# Replacements in an antibody Fv against Lysobacter nitrile hydratase

The target, nitrile hydratase from Lysobacter, or possibly one domain of it: MANQSQTLALLKGLAEDDALRARMETDPVATLAEFGFVVDPSIAPERVSLPSKEHLRENADKFARQLEATSGWIIFCR

The starting Fv, numbered sequentially along each chain: VH: QVQLVQSGAEVKKPGASVKVSCKASGYTFIYYYINWVRQAPGQGLEWMGNINPNSGSANYNEKFKNRVTMTRDTSTSTVYMELSSLRSEDTAVYYCARPDGIALAYWGQGTLVTVSS VL: DIVMTQSPDSLAVSLGERATINCKSSQSLLDEYQDKLLLTWYQQKPGQPPKLLIYWASTRESGVPDRFSGSGSGTDFTLTISSLQAEDVAVYYCQNNYDGLPTFGGGTKVEIK

Structure prediction before any mutation:
């Protein structure tokens, strides 16, 4: 997978780092790639919306497994 | 058109290993995890694990983690599943499958592995 | 692991009649952020791989006829075939997509009565 430590690093960053959160919301393809998630740019959205930091912390294990089971960005689409 | 083409049927003895291949075409190989799901005769579906074809990292169902290895070859757009220490209850059709969103939208044709003495 | 329980194990339905298949999960499959029920239905005909029918509990995959519909809440899900056709004879499986460890129901075989 994106190394399991990379998955956890992404989720920790999205739960703590406002700059990372902003980059993820405005450029999910490039941001996912920083953490080893190479996704199809022709179908990925230009923007996503992130859960709150608290929601990410409370559901970290679920999000980690979902990122590795899906097309990464889809878990952040409402 | 997305296509997953698997290697042919195998007959094995208990204790042996089997390596099943799954060649992907019609899309960019490194963009999508490949999943392996098996189905014993007359039985339901059982997820075995998946592999990130970009990094080569895999997640395994706990039931199989000591006996299964998933690998890939990016130059041939092929993933492999190897199951060792085979038992008669490992007789099954083994499928590779690719997600589209949350669901497994594309499936290989299946590979029958028969384990008998 | 999330346990998926299907009922009935088999179902005989006359051509043109309604078939109803139930699936129950051992915990809620509602993802609160996505506001989606992370439940998938597959159709499998003899000698073929599973075919994706419905995802997010109620969204039909492209090319799936309108007679197939899905519904549900939390832990209880239904696949309905409104007017059974001969080509609908198959085994139907539900699948949990909630937590990245996919688990499947035991299947429901649909036959023509």
């Amino acid at each position: 997978m994106a190394n399991q430590s990379q998955t956890l690093a992404l989720l920790k960053g999205l739960a703590e780092d406002d700059a990372l959160r902003a980059r993820m919301e405005t450029d999910p393809v490039a941001t996912l790639a920083e953490f080893g998630f190479v996704v199809d740019p022709s179908i990925a959205p230009e923007r996503v919306s992130l859960p709150s930091k608290e929601h990410l912390r409370e559901n970290a294990d679920k999000f980690a497994r979902q990122l590795e089971a899906t097309s990464g960005w889809i878990i952040f689409c409402r | 058109q997305v296509q997953l083409v698997q290697s042919g049927a195998e007959v094995k003895k208990p204790g042996a290993s089997v390596k099943v291949s799954c060649k992907a075409s019609g899309y960019t190989f490194i963009y999508y995890y490949i999943n392996w799901v098996r189905q014993a005769p007359g039985q339901g579906l059982e997820w075995m694990g998946n592999i990130n074809p970009n990094s080569g990292s895999a997640n395994y169902n706990e039931k199989f983690k000591n006996r299964v290895t998933m690998t890939r070859d990016t130059s041939t757009s092929t993933v492999y599943m190897e199951l060792s220490s085979l038992r008669s209850e490992d007789t099954a059709v083994y499928y590779c499958a690719r997600p589209d969103g949350i669901a497994l939208a594309y499936w290989g044709q299946g590979t029958l592995v028969t384990v008998s003495s | 692991d999330i346990v998926m329980t299907q009922s009935p194990d088999s179902l005989a339905v006359s051509l043109g009649e309604r078939a109803t298949i139930n699936c129950k999960s051992s915990q809620s499959l509602l993802d609160e952020y996505q506001d989606k029920l992370l439940l998938t239905w597959y159709q499998q005909k003899p000698g073929q791989p599973p075919k994706l029918l419905i995802y997010w509990a109620s969204t039909r995959e492209s090319g799936v006829p309108d007679r197939f519909s899905g519904s549900g809440s939390g832990t209880d899900f239904t696949l309905t075939i409104s007017s059974l056709q001969a080509e609908d004879v198959a085994v139907y499986y539900c699948q949990n997509n909630y937590d990245g460890l996919p688990t499947f129901g035991g299947g429901t075989k649909v036959e023509i009565k």

All structures and binding outcomes here are computed predictions, not measurements.

## Heavy Ile30 to Lys, Asp100 to Tyr and Ile102 to Thr; light Gln34 to Tyr

Relative to the starting Fv, the first incumbent, these four replacements weaken the predicted association. Heavy Lys30 rests on target Val38 just as isoleucine does, and heavy Tyr100 only grazes target Ile43, where aspartate has no steady contact. Heavy Thr102, smaller and more polar than isoleucine, gives up most of the packing on target Thr70.

Light Tyr34 trades glutamine's contact with target Ile75 for Ile74 and Cys77, and hydrogen-bonds to the Ile74 backbone. The loss cannot be assigned to any one replacement, and none is kept.

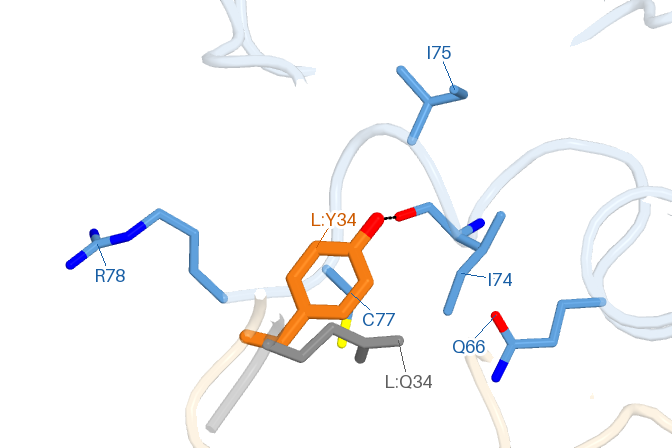
Light Gln34 to Tyr near target Ile74, Ile75 and Cys77, with the old side chain gray, the new one orange and target residues blue. Here and below, any dashes link polar atoms that lie close in one sampled model; a bond that most other predictions lack is treated as absent in the text.

## Heavy Gly101 to Ser

Introducing heavy Gly101 to Ser increases the predicted affinity. Glycine at this CDR-H3 position merely brushes target Ala69, Thr70, Ser71 and Ile74. Serine packs against target Trp73, and light Gln34 gains a hydrogen bond to the target Ile74 backbone. Giving the broad indole ring a side chain to lie against probably explains the gain. This design becomes the incumbent.

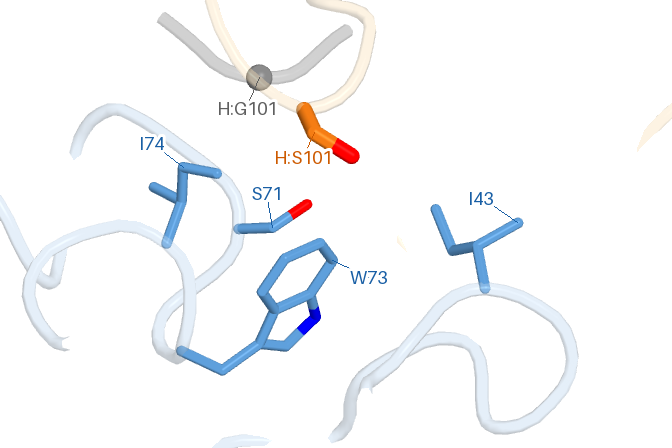
Heavy Gly101 to Ser beside target Ser71, Trp73 and Ile74.

## Heavy Ser101 to Leu; light Gln34 to Tyr

What this pair does is reduce predicted binding. Heavy Leu101 keeps the contact with target Trp73. In CDR-L1, light Tyr34 retains the backbone hydrogen bond and leaves target Ile75 for Phe63, Ile74, Cys77 and Arg78, while heavy Ile102 loses target Ile74. With packing apparently broader, the contacts do not readily explain the decline. The incumbent stays.

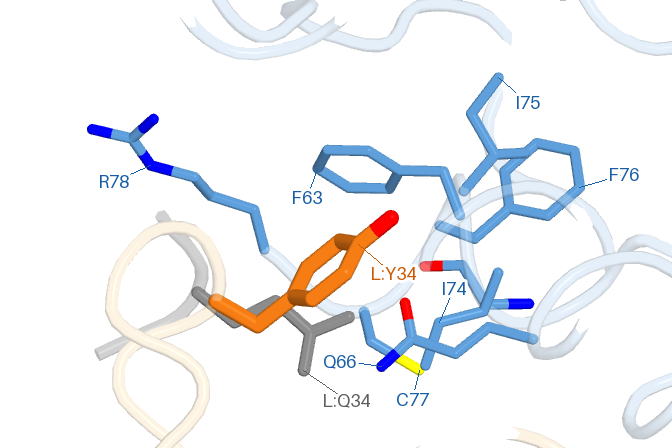
Light Gln34 to Tyr among target Phe63, Ile74, Ile75, Cys77 and Arg78.

## Heavy Asn54 to Tyr

Relative to the incumbent, heavy Asn54 to Tyr leaves the modelled association about the same. This CDR-H2 residue stays on target Val38 and exchanges Met1 for Gly36. Hydrogen bonds appear from heavy Asn52 to the target Gly36 backbone and from light Asp31 to target Gln66, but those from heavy Tyr32 to target Asp40 and from light Gln34 to target Ile74 disappear. Gains and losses may cancel, and the replacement is not adopted.

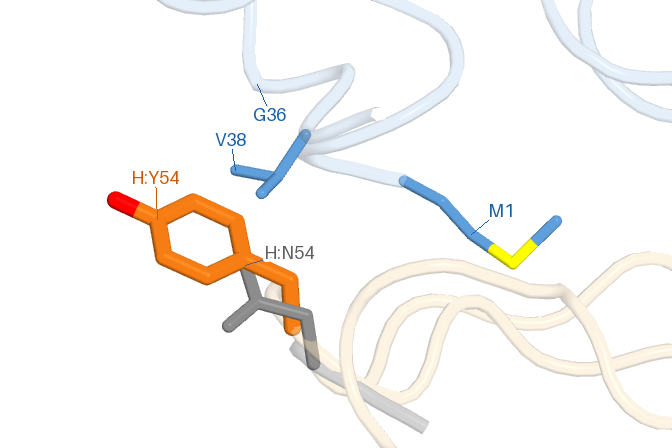
Heavy Asn54 to Tyr with target Met1, Gly36 and Val38.

## Heavy Tyr31 to Trp and Ser101 to Leu; light Gln34 to Tyr and Leu38 to Phe

Introducing these four replacements increases the computed affinity. Heavy Trp31 covers target Val38, Val39 and Asp40, much as tyrosine does. Heavy Leu101 reaches target Cys77 as well as Trp73, and light Tyr34 moves from target Ile75 onto Phe63, Ile74 and Cys77. Where light Leu38 scarcely reaches target Gln66, phenylalanine packs on both Gln66 and Ile74.

Heavy Leu101 and light Tyr34 fare worse as a pair alone, so the difference lies with heavy Trp31, light Phe38 or both. Plausibly, the phenyl ring completes a hydrophobic cluster around target Ile74. All four pass into the new incumbent.

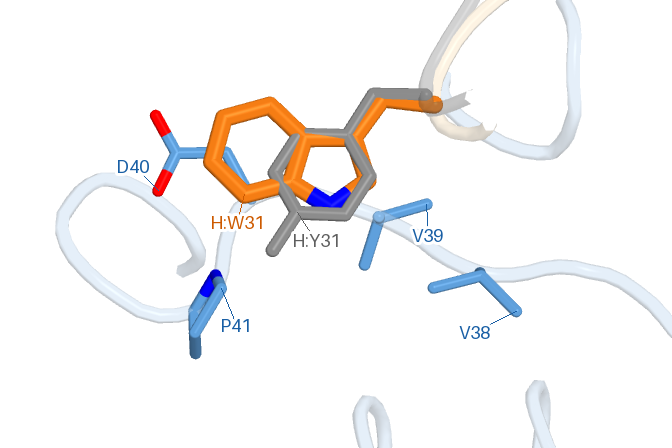
Heavy Tyr31 to Trp over target Val38, Val39, Asp40 and Pro41.

## Light Asn97 to Asp

The effect of light Asn97 to Asp is to reduce predicted binding sharply. The CDR-L3 asparagine only skims target Ala69, and aspartate has no steady contact. Yet packing is lost elsewhere: heavy Leu101 on target Cys77, light Tyr33 on target Phe63, and light Phe38 on target Gln66. The two side chains are nearly the same shape, so the likely cause is a charge that is costly to accommodate near the interface. The incumbent stands.

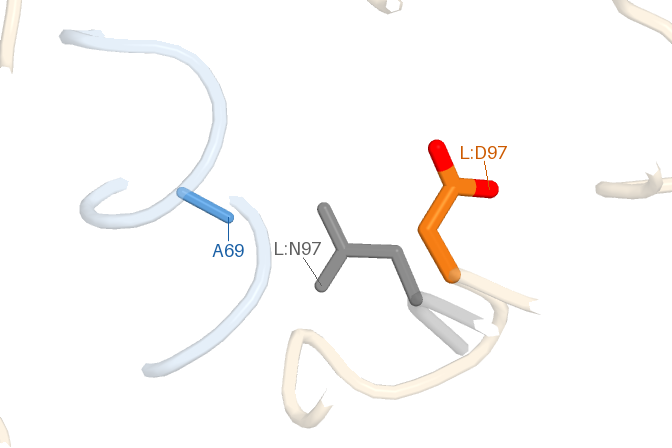
Light Asn97 to Asp near target Ala69.

## Heavy Ser57 to Gln and Leu101 to Met

Compared with the incumbent, these replacements weaken the predicted association. Heavy Gln57 packs on target Gln4 but lacks serine's hydrogen bond to the target Asn3 backbone. Heavy Met101 touches target Trp73 and Cys77 only lightly, perhaps because its flexible chain settles less well than branched leucine. Either change could be responsible, and neither is kept.

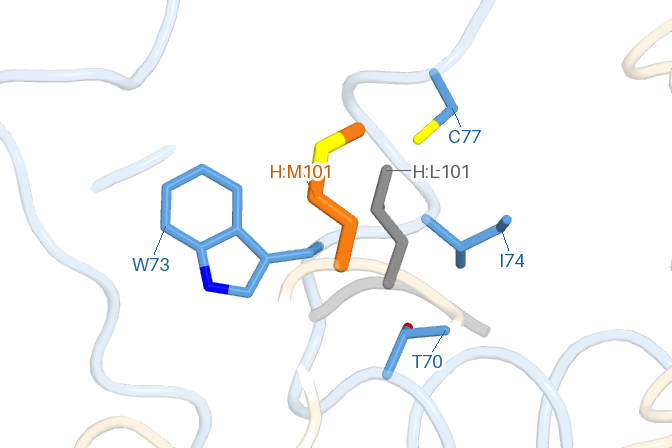
Heavy Leu101 to Met beside target Thr70, Trp73 and Cys77.

## Heavy Asn54 to Tyr; light Asn97 to Thr

Introducing this pair raises the predicted affinity. Heavy Tyr54 turns asparagine's marginal contacts with target Gly36 and Val38 into packing, and heavy Tyr33 gains a hydrogen bond to target Glu68. Light Thr97 is uncharged and has no steady target contact, so any contribution from it is presumably indirect.

Heavy Tyr54 alone makes little difference in the earlier background, so the gain may come from threonine, the new surroundings or the combination. Both replacements join the incumbent.

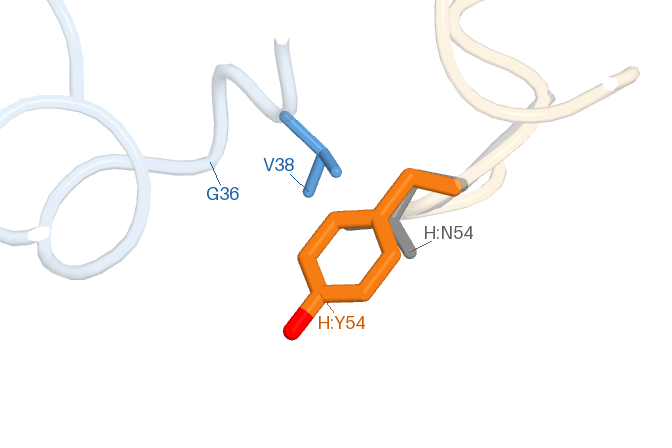
Heavy Asn54 to Tyr with target Gly36 and Val38.

## Heavy Trp31 to Tyr; light Tyr34 to Gln

What these two reversions do is greatly reduce modelled binding. Heavy Tyr31 covers the same stretch as tryptophan, target Val38 through Pro41. Light Gln34 regains target Ile75 and the Ile74 backbone bond, but forfeits the ring's packing on Phe63, Ile74 and Cys77. Heavy Tyr33 also loses its hydrogen bonds to target Glu68 and Ser71. The contacts point to the light chain replacement as the likelier cause, and the incumbent remains.

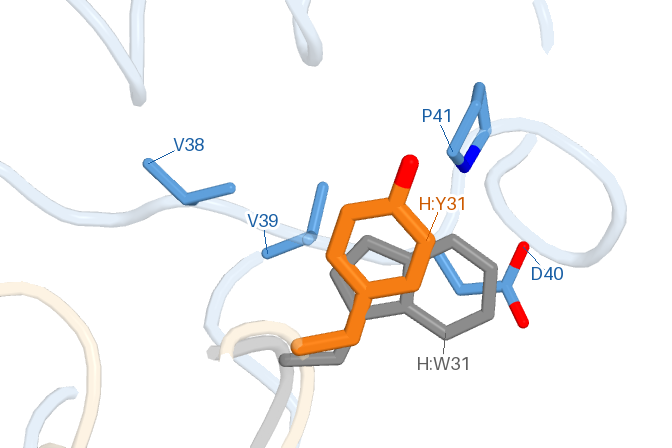
Heavy Trp31 to Tyr along target Val38 through Pro41.

## Heavy Trp31 to Tyr and Leu101 to Asn

Relative to the incumbent, this pair weakens the computed association. Heavy position 31 again keeps its contacts. Heavy Asn101 loses leucine's packing on target Trp73 and Cys77, leaving only glancing contact with Thr70 and Cys77. An amide of roughly leucine's size seems a poor match for this nonpolar patch. Neither replacement is kept.

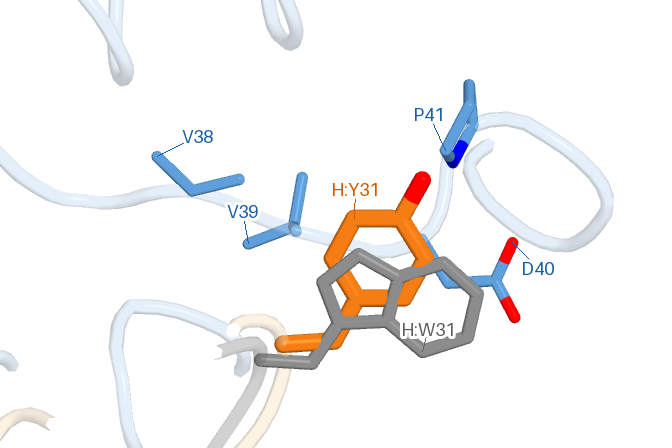
Heavy Trp31 to Tyr beside target Val38, Val39, Asp40 and Pro41.

## Heavy Trp31 to Tyr; light Tyr34 to Gln, Phe38 to Leu and Thr97 to Ser

Introducing these four replacements greatly decreases the predicted affinity. Heavy Tyr31 preserves tryptophan's contacts, but both light chain rings on target Ile74 are gone: light Gln34 shifts to target Ile75, while light Leu38 and Ser97 only brush target Gln66. Heavy Tyr33 again loses its bonds to target Glu68 and Ser71. Dismantling the aromatic cluster is a reasonable explanation, although no single replacement is isolated. The incumbent holds.

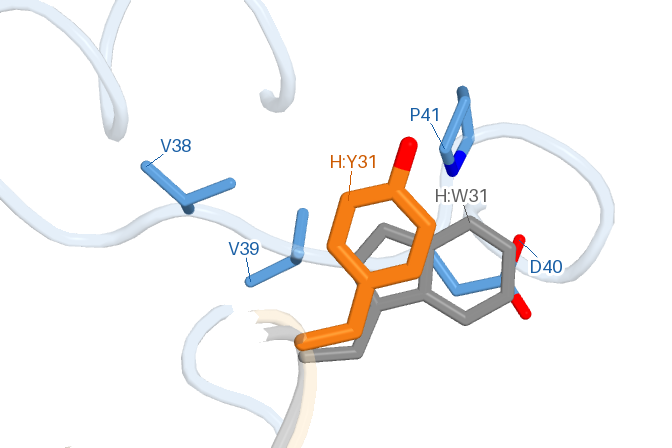
Heavy Trp31 to Tyr with the target segment from Val38 to Pro41.

## Heavy Asn59 to Gln and Leu101 to Ala

The effect of this pair is to cut predicted binding substantially. Heavy Asn59, in CDR-H2, packs on target Met1 and Gln4 and bridges Gln4 and Glu68 with hydrogen bonds. Glutamine, one methylene longer, engages only target Glu68, bonding to its backbone. Heavy Ala101 hardly reaches target Trp73 and loses Cys77. Both changes may contribute, and the design is set aside.

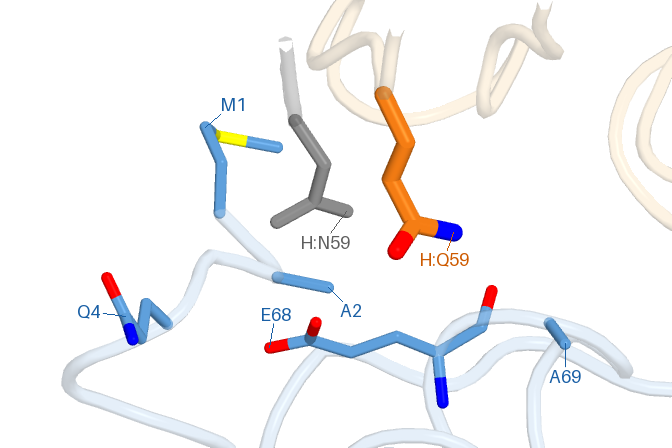
Heavy Asn59 to Gln near target Met1, Gln4 and Glu68.

## Heavy Asn59 to Ile; light Phe38 to Asn

Against the incumbent, these replacements greatly weaken the predicted association. The modelled complex is too uncertain for new contacts to be described. On chemical grounds, isoleucine's side chain cannot reproduce the hydrogen bonds of heavy Asn59 to target Gln4 and Glu68, and asparagine lacks the ring that light Phe38 lays on target Gln66 and Ile74. The incumbent is unchanged.

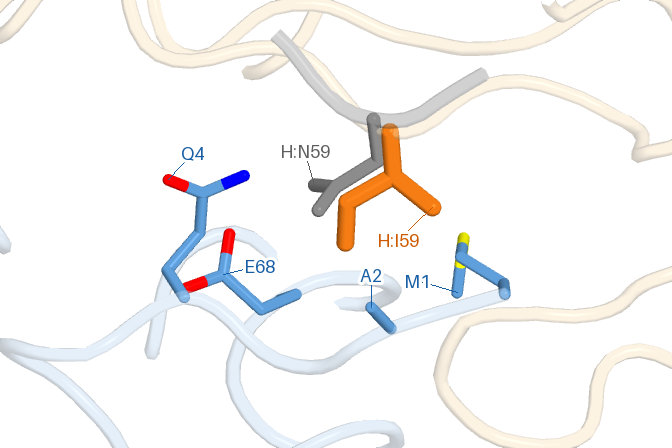
Heavy Asn59 to Ile, superimposed on the incumbent's pose, near target Met1, Gln4 and Glu68.

## Heavy Trp31 to Tyr

Introducing heavy Trp31 to Tyr alone leaves the predicted affinity essentially unchanged. Either ring in CDR-H1 covers target Val38 through Pro41, and the incumbent keeps tryptophan.

This result clarifies the earlier pairs containing the same reversion: their losses trace to light Tyr34 to Gln and to heavy Leu101 to Asn. It also suggests that light Phe38 matters more than heavy Trp31 in the design that introduces both.

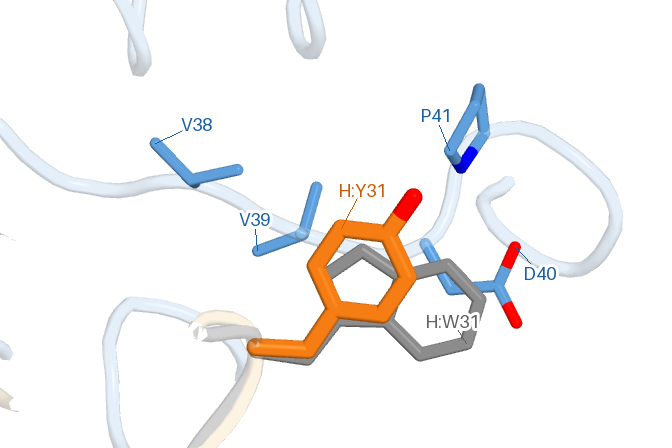
Heavy Trp31 to Tyr facing target Val38, Val39, Asp40 and Pro41.

## Heavy Tyr33 to Trp and Pro99 to Val; light Asp31 to Leu and Asp99 to Leu

What these four replacements do is reduce expected binding steeply. Heavy Trp33 still packs on target Phe37 and Glu68 but lacks tyrosine's hydrogen bonds to Glu68 and Ser71. Heavy Val99 packs on target Thr70, whereas proline only skims Ala69 and Ser71.

Light Leu31 loses the salt bridge to target Lys62 and the hydrogen bond to Gln66, and light Leu99 loses a backbone bond to target Arg65. Hydrocarbon probably serves this polar helical face poorly, though the individual costs cannot be separated. None is kept.

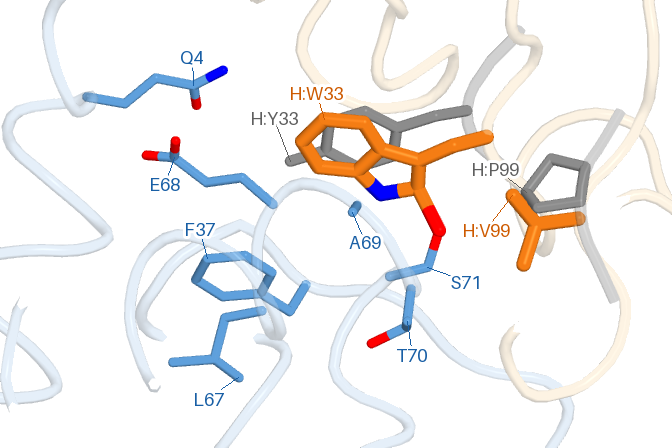
Heavy Tyr33 to Trp and Pro99 to Val among target Phe37, Glu68, Thr70 and Ser71.

## Heavy Tyr33 to His; light Asp99 to Glu

Relative to the incumbent, this pair greatly weakens the predicted association. Heavy His33 keeps its backbone bond to target Ser71, but no longer packs on Phe37, and its bond to Glu68 now goes to the backbone. Light Glu99 conserves the charge yet exchanges the backbone bond to target Arg65 for packing on Lys62. Exact reach appears to matter at one or both sites. The incumbent stays.

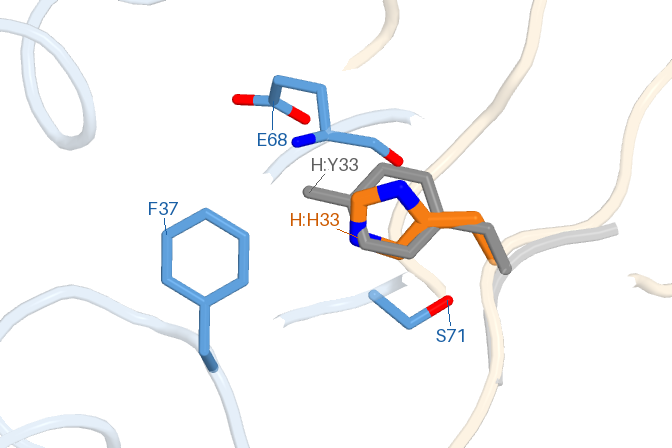
Heavy Tyr33 to His with target Phe37, Glu68 and Ser71.

## The resulting design

The best design overall carries heavy Tyr31 to Trp, Asn54 to Tyr and Gly101 to Leu, with light Gln34 to Tyr, Leu38 to Phe and Asn97 to Thr. It is predicted to bind far better than the starting Fv, and its interface is modelled with confidence.

Its sequence: VH: QVQLVQSGAEVKKPGASVKVSCKASGYTFIWYYINWVRQAPGQGLEWMGNINPYSGSANYNEKFKNRVTMTRDTSTSTVYMELSSLRSEDTAVYYCARPDLIALAYWGQGTLVTVSS VL: DIVMTQSPDSLAVSLGERATINCKSSQSLLDEYYDKLFLTWYQQKPGQPPKLLIYWASTRESGVPDRFSGSGSGTDFTLTISSLQAEDVAVYYCQNTYDGLPTFGGGTKVEIK

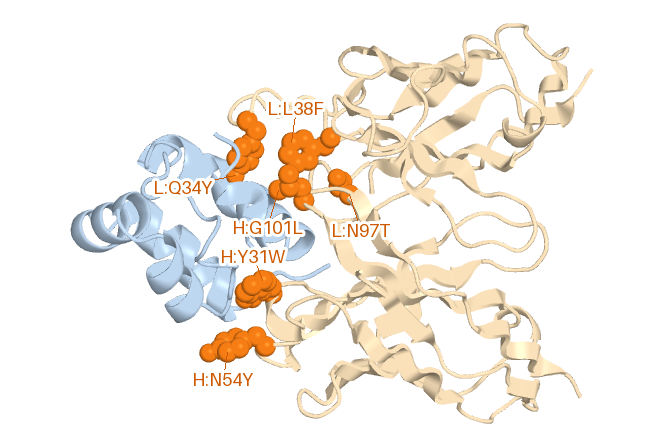
The whole final complex, with the target pale blue, the binder pale orange and side chains that differ from the start as orange spheres.

## What the target asks of a binder

The predictions favor a hydrophobic cluster over target Phe63, Trp73, Ile74 and Cys77, built from the rings of light Tyr34 and Phe38 and the branched chain of heavy Leu101. These appear to work together. On the target loop from Gly36 to Pro41, heavy position 31 accepts tyrosine or tryptophan, and heavy Tyr54 adds packing of uncertain individual value.

The favored polar contacts join heavy Tyr33 to target Glu68 and Ser71, heavy Asn59 to target Gln4 and Glu68, light Asp31 to target Lys62 and Gln66, and the light Asp99 backbone to target Arg65. Designs that alter these residues fare much worse, although each carries more than one replacement.

The clearest things to avoid are aspartate at light position 97, where the favored residue is small and neutral, and, once the cluster is assembled, glutamine at light 34 or asparagine at heavy 101.